An antibody Fv against Clavibacter endopeptidase p60

The starting design was an antibody Fv whose heavy chain (HC) and light chain (LC) both rested on the loops and helices of the probable endopeptidase p60 from Clavibacter sp. All structures and outcomes here were computed, and none was measured.

Target sequence: MAFAKKQVLARKPYVWGDEGPNTFDCSGLVYAAYRSAGLGWPNWDRLNSSLYFSYTKHVPLSQLEPGDLLFYSYKGTVNTIHHISIYAGNGMMWEANSKDKGLLFSNIYSVKGLMPYGGRV

Starting design: VH: EVQLVESGGDLVKPGGSLKLSCAASRFTVKGQVFSWVRQTPDKRLEWVATIGPPDEPIYYPDSVKGRFTISRDNAKNTLYLQMSSLRSEDTAMYYCARQKNVALAYWGQGTSVTVSS VL: DVVMTQTPLSLPVSLGDQASISCRSSQSLLDSDGQTFLHWYLQKPGQSPKVLMYKVSNRASGVSDRFSGSGSGTDFTLKISRVEAEDLGVYFCSQNRNVLRTFGAGTKLELK

A model of the two together, with the target as the first chain:
Amino acid sequence: MAFAKKQVLARKPYVWGDEGPNTFDCSGLVYAAYRSAGLGWPNWDRLNSSLYFSYTKHVPLSQLEPGDLLFYSYKGTVNTIHHISIYAGNGMMWEANSKDKGLLFSNIYSVKGLMPYGGRV
Amino acid sequence: EVQLVESGGDLVKPGGSLKLSCAASRFTVKGQVFSWVRQTPDKRLEWVATIGPPDEPIYYPDSVKGRFTISRDNAKNTLYLQMSSLRSEDTAMYYCARQKNVALAYWGQGTSVTVSS
Amino acid sequence: DVVMTQTPLSLPVSLGDQASISCRSSQSLLDSDGQTFLHWYLQKPGQSPKVLMYKVSNRASGVSDRFSGSGSGTDFTLKISRVEAEDLGVYFCSQNRNVLRTFGAGTKLELK
């Protein structure tokens, strides 16, 4: 997503609970990226990571396409999802990682607990 | 103005089936999150079904799972709740509601279902 | 399931009173994304429920600024600064931290 790349290159900071325009958390970046592209559902809501998982079509990791959402959990369950990102293709993702690391372009396995299904909006 | 109109409520015997409709006007149902919520005779509200923006994410509580099916017909701009194996505890006013801002922002007027021998 | 407990179940008032309704959840509603999906609905006599407040403190369109919502974690409060006749009815709190939505039993706001 061009929006997510722009925010990473601008070194926008991570702030828990934020969805832009100047600070983002993991799901806030997903919200803002889809909104800025005019993509997503007709009333694209600011959801939490668990609801983004619940409301997307689940796609095996082998069938990911750029723009698909990736989910990370402590226990492999929806209630333990702790991170969400945007698949960029070629095993890479755009993410708002943490206060210390900020917004990144990362390998999809660089965050623990990658769930076996992504979400297609 | 968004409007939701439920219909199809009736008196049925235990074990019976019934299909409720929710007709939408002044917006399209495609790509929207909808829920069915029922209000039992004691006035408590209970969520019974949700259909996600794509039709594939569908969720039910354990109390109705396997007996109720939510669906959407985009051509008719209508949501449905197919109920089977009805029990007396399913007696309620059934509302359909559209989610916005993560809350159930728009509710219909409801349709009454009574399950009695 | 997240159990929502409202107090009081009945709240008799006079017009012009301040009213306060409590809602407690059996689990924290603060999610890992910093969001709290706690909402308030009003069901006036003979009507279907209508959204009053969403995400704790945001008023729905057309809702008077006499209504305010507050709270965090497990404890939430709806306040009405001056009760008017149009405010009478049953108030429900509700949560959807995930897809499994639950409601409180309701608080009936009624005239003394």

Numbering runs sequentially along each chain, and residues without an HC or LC label belong to the target. HC Val33, HC Pro53, HC Pro57 and HC Gln99 gathered around the target's Tyr55. The light chain surrounded Asn48 and reached across to Trp16. This design was the first template, the best so far, on which variants were built.

1. With leucine in place of HC Pro53, the modelled interface deteriorated sharply. The proline, in CDR-H2, had nestled against Trp41 and Tyr55, whereas the variant could not be placed reliably. Proline's compact ring probably suited those aromatic side chains while holding the loop in shape.

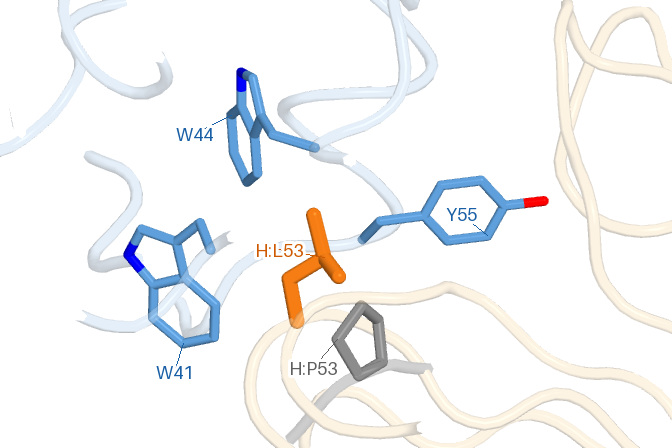
Leucine (orange) in place of HC Pro53 (gray), with target Trp41, Trp44 and Tyr55 in blue. The close-ups each come from a single predicted structure, whose polar contacts are dashed; the text follows the consensus of the predictions, so the two can differ.

2. Leucine in place of LC Phe37 made the modelled interface deteriorate. This CDR-L1 phenylalanine had lain against Leu47, Asn48 and Leu51, and no dependable pose emerged without it. Leucine, though hydrophobic, may have lacked the breadth to cover that patch.

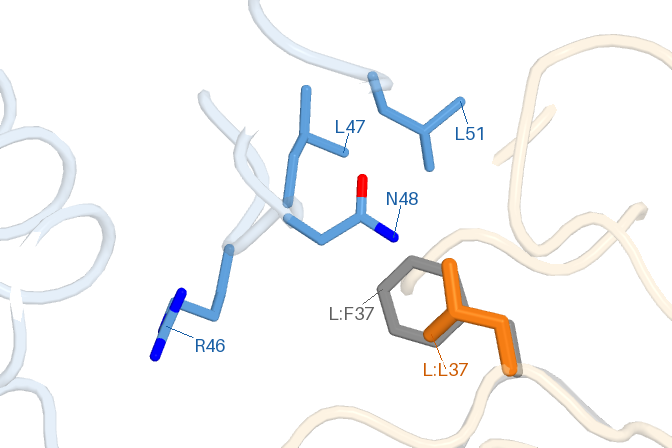
Leucine in place of LC Phe37, beside target Leu47, Asn48 and Leu51.

3. This variant combined isoleucine in place of HC Lys30 with methionine in place of HC Pro53, and the modelled interface deteriorated greatly. The lysine had only grazed Pro42, making the loss of proline's aromatic packing the likelier cause. With paired mutations and an uncertain pose, that remained an inference.

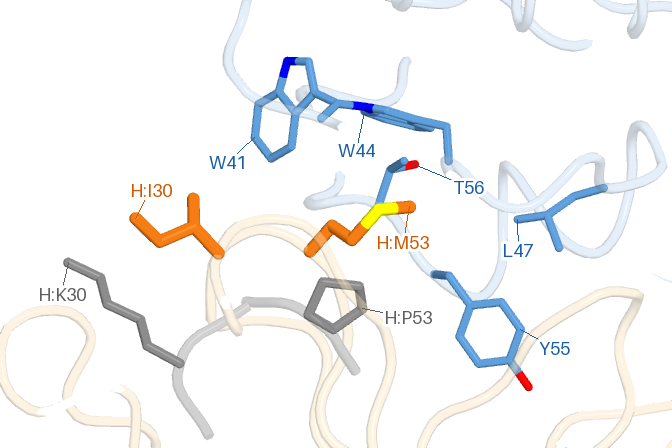
Methionine in place of HC Pro53 and isoleucine in place of HC Lys30, with target Trp41, Trp44 and Tyr55.

4. Leucine in place of HC Arg98 left the modelled interface essentially unchanged. Either residue at this CDR-H3 position merely brushed Asn43. Elsewhere, the HC Val102 backbone gained a hydrogen bond to Asp45 and LC Gln35 met Arg46, without evident benefit. The template kept its arginine.

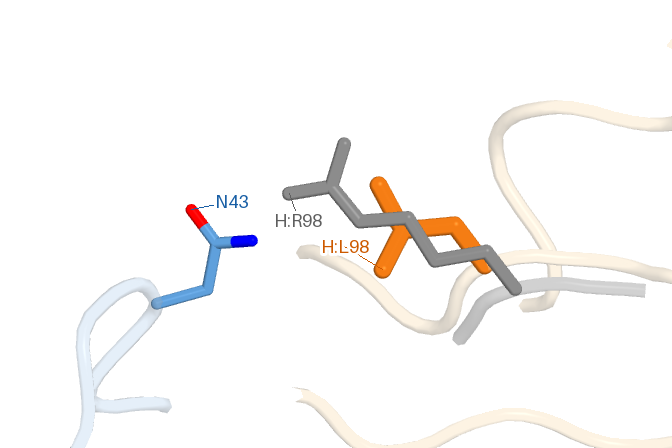
Leucine in place of HC Arg98, near target Asn43.

5. Next came isoleucine in place of HC Pro53 and asparagine in place of LC Phe37. The modelled interface deteriorated. The original residues had covered the Trp41 and Leu47 patches respectively, and the variant's position was uncertain. Both patches may have suffered, although the contacts did not explain why the setback was milder than in variant 1.

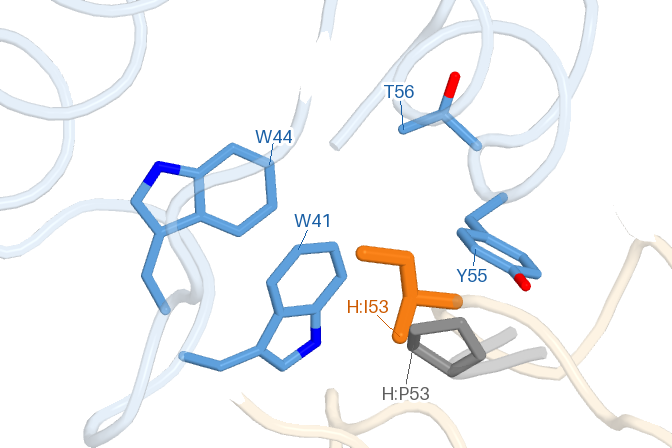
Isoleucine in place of HC Pro53, with target Trp41, Trp44 and Tyr55.

6. With glutamate in place of HC Gln99 and serine in place of LC Asp31, the modelled interface improved. The CDR-H3 glutamate kept glutamine's hydrogen bond to Tyr55, added packing there and bonded to Asn43 through its backbone, despite lying near the similarly charged Asp45. The serine stayed against Asn48 without aspartate's hydrogen bond, while LC Gln35 settled against Arg46 and Asn48. The added contacts perhaps outweighed those costs, but neither mutation was tested alone. Both entered the template.

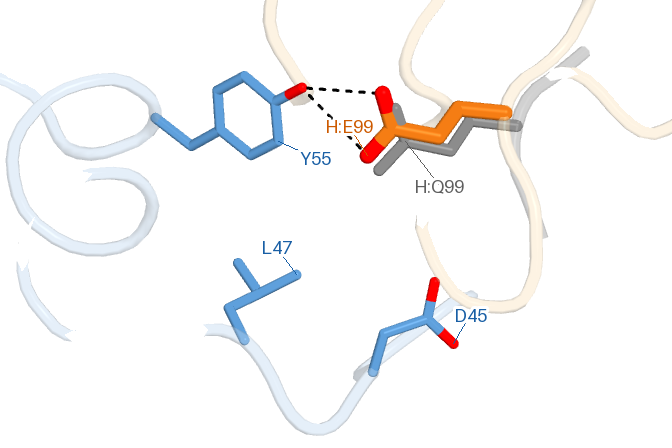
Glutamate in place of HC Gln99, with target Asp45, Leu47 and Tyr55.

7. Valine in place of HC Glu99, together with histidine in place of HC Asn101, caused the modelled interface to deteriorate. Valine made no lasting contact, giving up glutamate's hold on Tyr55 and Asn43. Histidine only skimmed Asp45, to which the asparagine's backbone had been hydrogen-bonded. A regained bond from HC Gln32 to Asn43 apparently could not compensate.

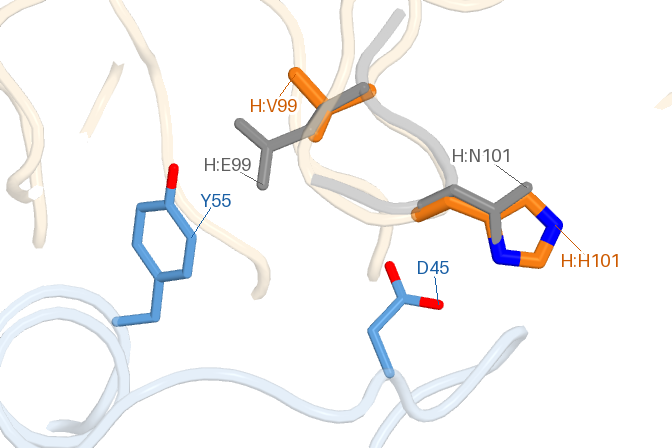
Valine in place of HC Glu99 and histidine in place of HC Asn101, with target Asp45 and Tyr55.

8. When leucine stood in place of HC Gly31, the modelled interface deteriorated. The CDR-H1 glycine had lightly touched Trp41, Pro42 and Asn43, while leucine pressed against Pro42. That added packing did not explain the result, though the loop may have needed glycine's flexibility or small size.

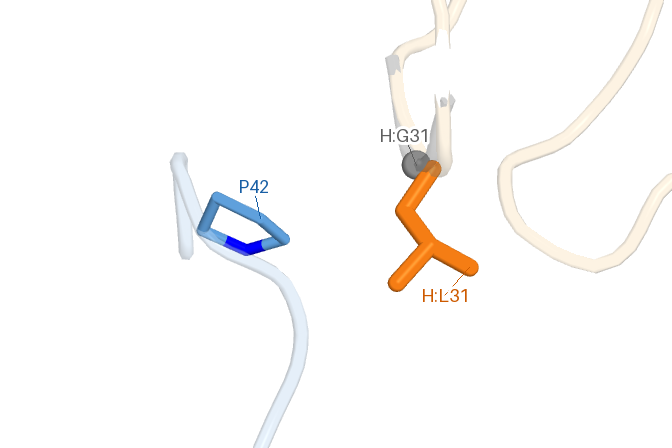
Leucine in place of HC Gly31, beside target Pro42.

9. Serine in place of HC Gly31 was paired with leucine in place of LC Arg97, and the modelled interface deteriorated severely. The glycine had sat near Pro42, and the CDR-L3 arginine had hydrogen-bonded to Asn48 through its backbone. The variant gave no trustworthy pose, so either loop, or both, could have been disturbed.

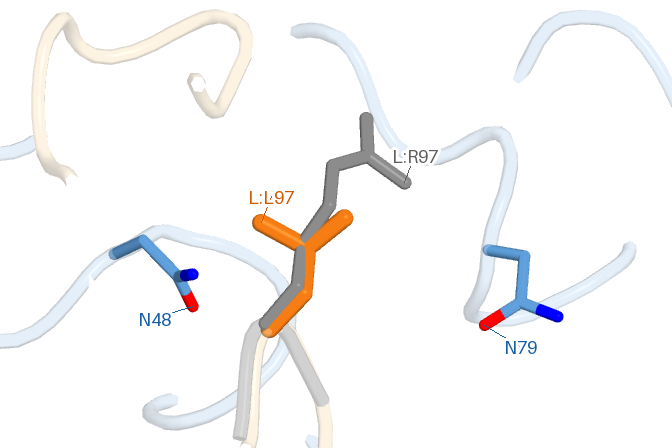
Leucine in place of LC Arg97, with target Asn48 and Asn79.

10. Lysine in place of HC Pro53, with glutamine in place of HC Arg98, brought a large deterioration in the modelled interface. The new contacts could not be assigned with confidence. Because the arginine scarcely reached Asn43 and had proved replaceable by leucine, suspicion fell on the long, charged lysine where proline had met Trp41 and Tyr55.

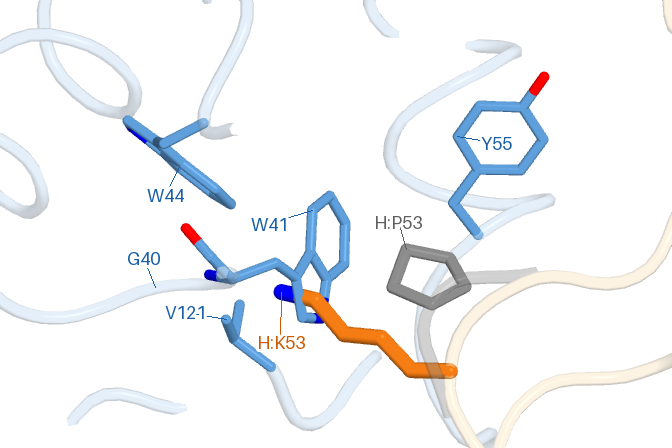
Lysine in place of HC Pro53, laid onto the template's pose, with target Trp41, Trp44 and Tyr55.

11. With valine in place of LC Arg97 as the only mutation, the modelled interface deteriorated. The backbone hydrogen bond to Asn48 survived, so the contacts offered no explanation. Taken with variant 9, this hinted that hydrophobic side chains suited the position poorly.

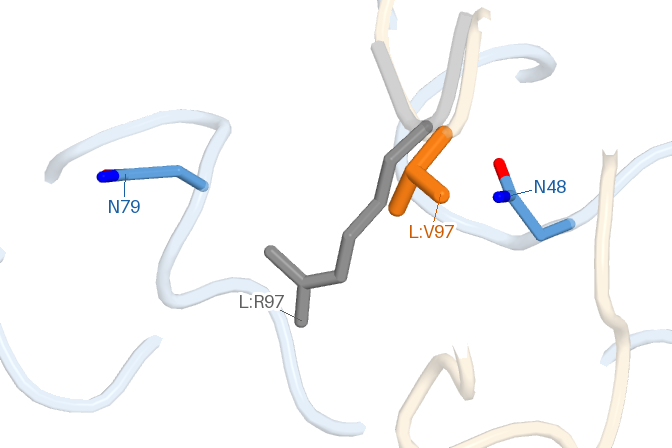
Valine in place of LC Arg97, with target Asn48 and Asn79.

12. This variant carried asparagine in place of HC Pro54 and leucine in place of LC Gln35, and the modelled interface improved. Proline's packing against Trp41 gave way to glancing contact with Arg120 and Val121. The CDR-L1 leucine lay against Asn48, where glutamine had also reached Arg46. Elsewhere, HC Pro57 met Thr56, and backbone hydrogen bonds formed from HC Val102 to Asp45 and from LC Asp33 to Gly17, although some packing against Lys57 and Ser27 was lost. The benefit may have come from neighbouring residues resettling. Both mutations joined the template, their separate effects unknown.

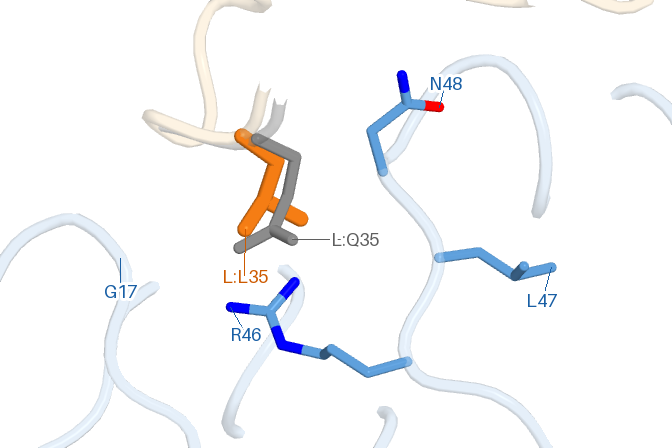
Leucine in place of LC Gln35, with target Gly17, Arg46 and Asn48.

13. Valine in place of HC Pro57 came with glutamine back in place of LC Leu35. The modelled interface deteriorated. The CDR-H2 proline had by then rested against Ser54, Thr56 and His58, whereas valine leaned on Tyr55. Glutamine regained Arg46, but LC Asp33 lost its bond to Gly17 and shifted its packing from Ser49 to Ser27. Either mutation could have been responsible.

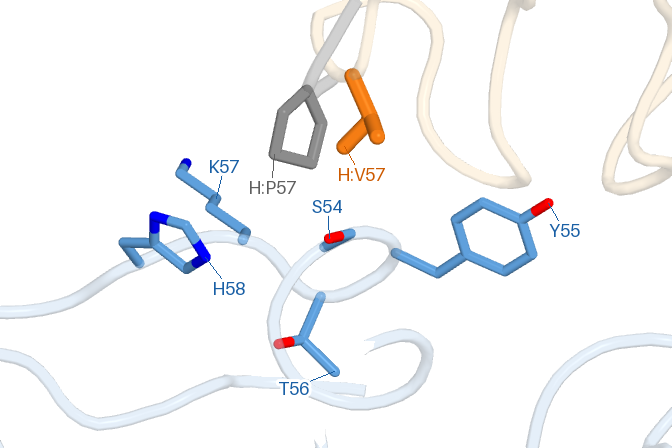
Valine in place of HC Pro57, with target Ser54, Tyr55, Thr56 and His58.

14. Alanine in place of HC Gly52 improved the modelled interface. Glycine had made no consistent contact from this CDR-H2 position, while alanine rested against Tyr55. Its methyl group plausibly filled a small space beside the tyrosine. The bond from LC Asp33 to Gly17 disappeared, suggesting that it was dispensable. The alanine entered the template.

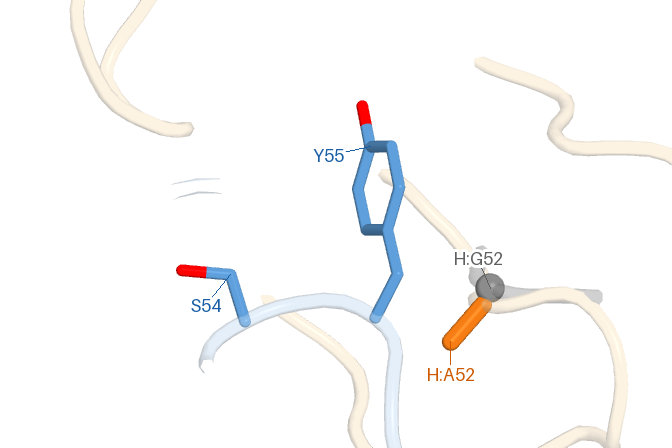
Alanine in place of HC Gly52, beside target Ser54 and Tyr55.

15. With phenylalanine in place of both LC Leu35 and LC Asn98, the modelled interface deteriorated steeply. The leucine had by then touched both Arg46 and Asn48, but its replacement kept only Arg46. In CDR-L3, asparagine's hydrogen bond to Asn79 gave way to packing against Ser50 and Asn79, and HC Val102 also lost its bond to Asp45. One or both rings may have been too bulky for this polar surface.

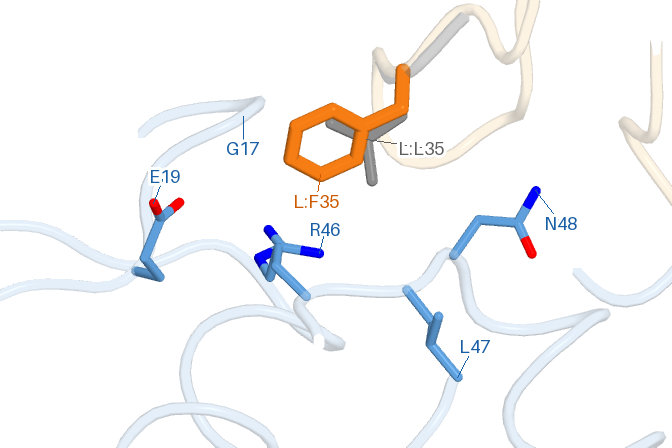
Phenylalanine in place of LC Leu35, with target Arg46, Leu47 and Asn48.

The best design was variant 14, whose modelled interface was confidently predicted and greatly improved over the start. It carried alanine in place of HC Gly52, asparagine in place of HC Pro54, glutamate in place of HC Gln99, serine in place of LC Asp31 and leucine in place of LC Gln35. In this complex, HC Asn54 lay against Lys57.

Final design: VH: EVQLVESGGDLVKPGGSLKLSCAASRFTVKGQVFSWVRQTPDKRLEWVATIAPNDEPIYYPDSVKGRFTISRDNAKNTLYLQMSSLRSEDTAMYYCAREKNVALAYWGQGTSVTVSS VL: DVVMTQTPLSLPVSLGDQASISCRSSQSLLSSDGLTFLHWYLQKPGQSPKVLMYKVSNRASGVSDRFSGSGSGTDFTLKISRVEAEDLGVYFCSQNRNVLRTFGAGTKLELK

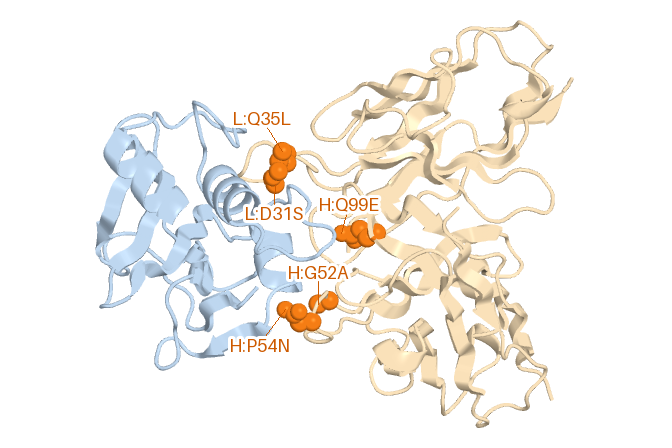
The whole final complex, with the target pale blue, the binder pale orange and side chains that differ from the start as orange spheres.

Against this target, the predictions favored compact side chains around Tyr55, supplied by HC Val33, HC Ala52 and HC Pro53, the last also covering Trp41. They favored a hydrogen-bonding partner for that tyrosine, such as HC Glu99, with the CDR-H3 backbone bonding to Asn43 and Asp45. Around Asn48, the preferred arrangement had aromatic LC Phe37 spanning Leu47 and Leu51, with small LC Ser31 and aliphatic LC Leu35 alongside. Polar LC Asp33 bonded to Ser27 and Ser49, and LC Asn98 to Asn79.

The predictions argued against replacing HC Pro53 or LC Phe37, enlarging HC Gly31, or making LC Arg97 hydrophobic. On the weaker evidence of paired mutations, they also discouraged valine in place of HC Glu99 or HC Pro57, and aromatic rings in place of LC Leu35 and LC Asn98.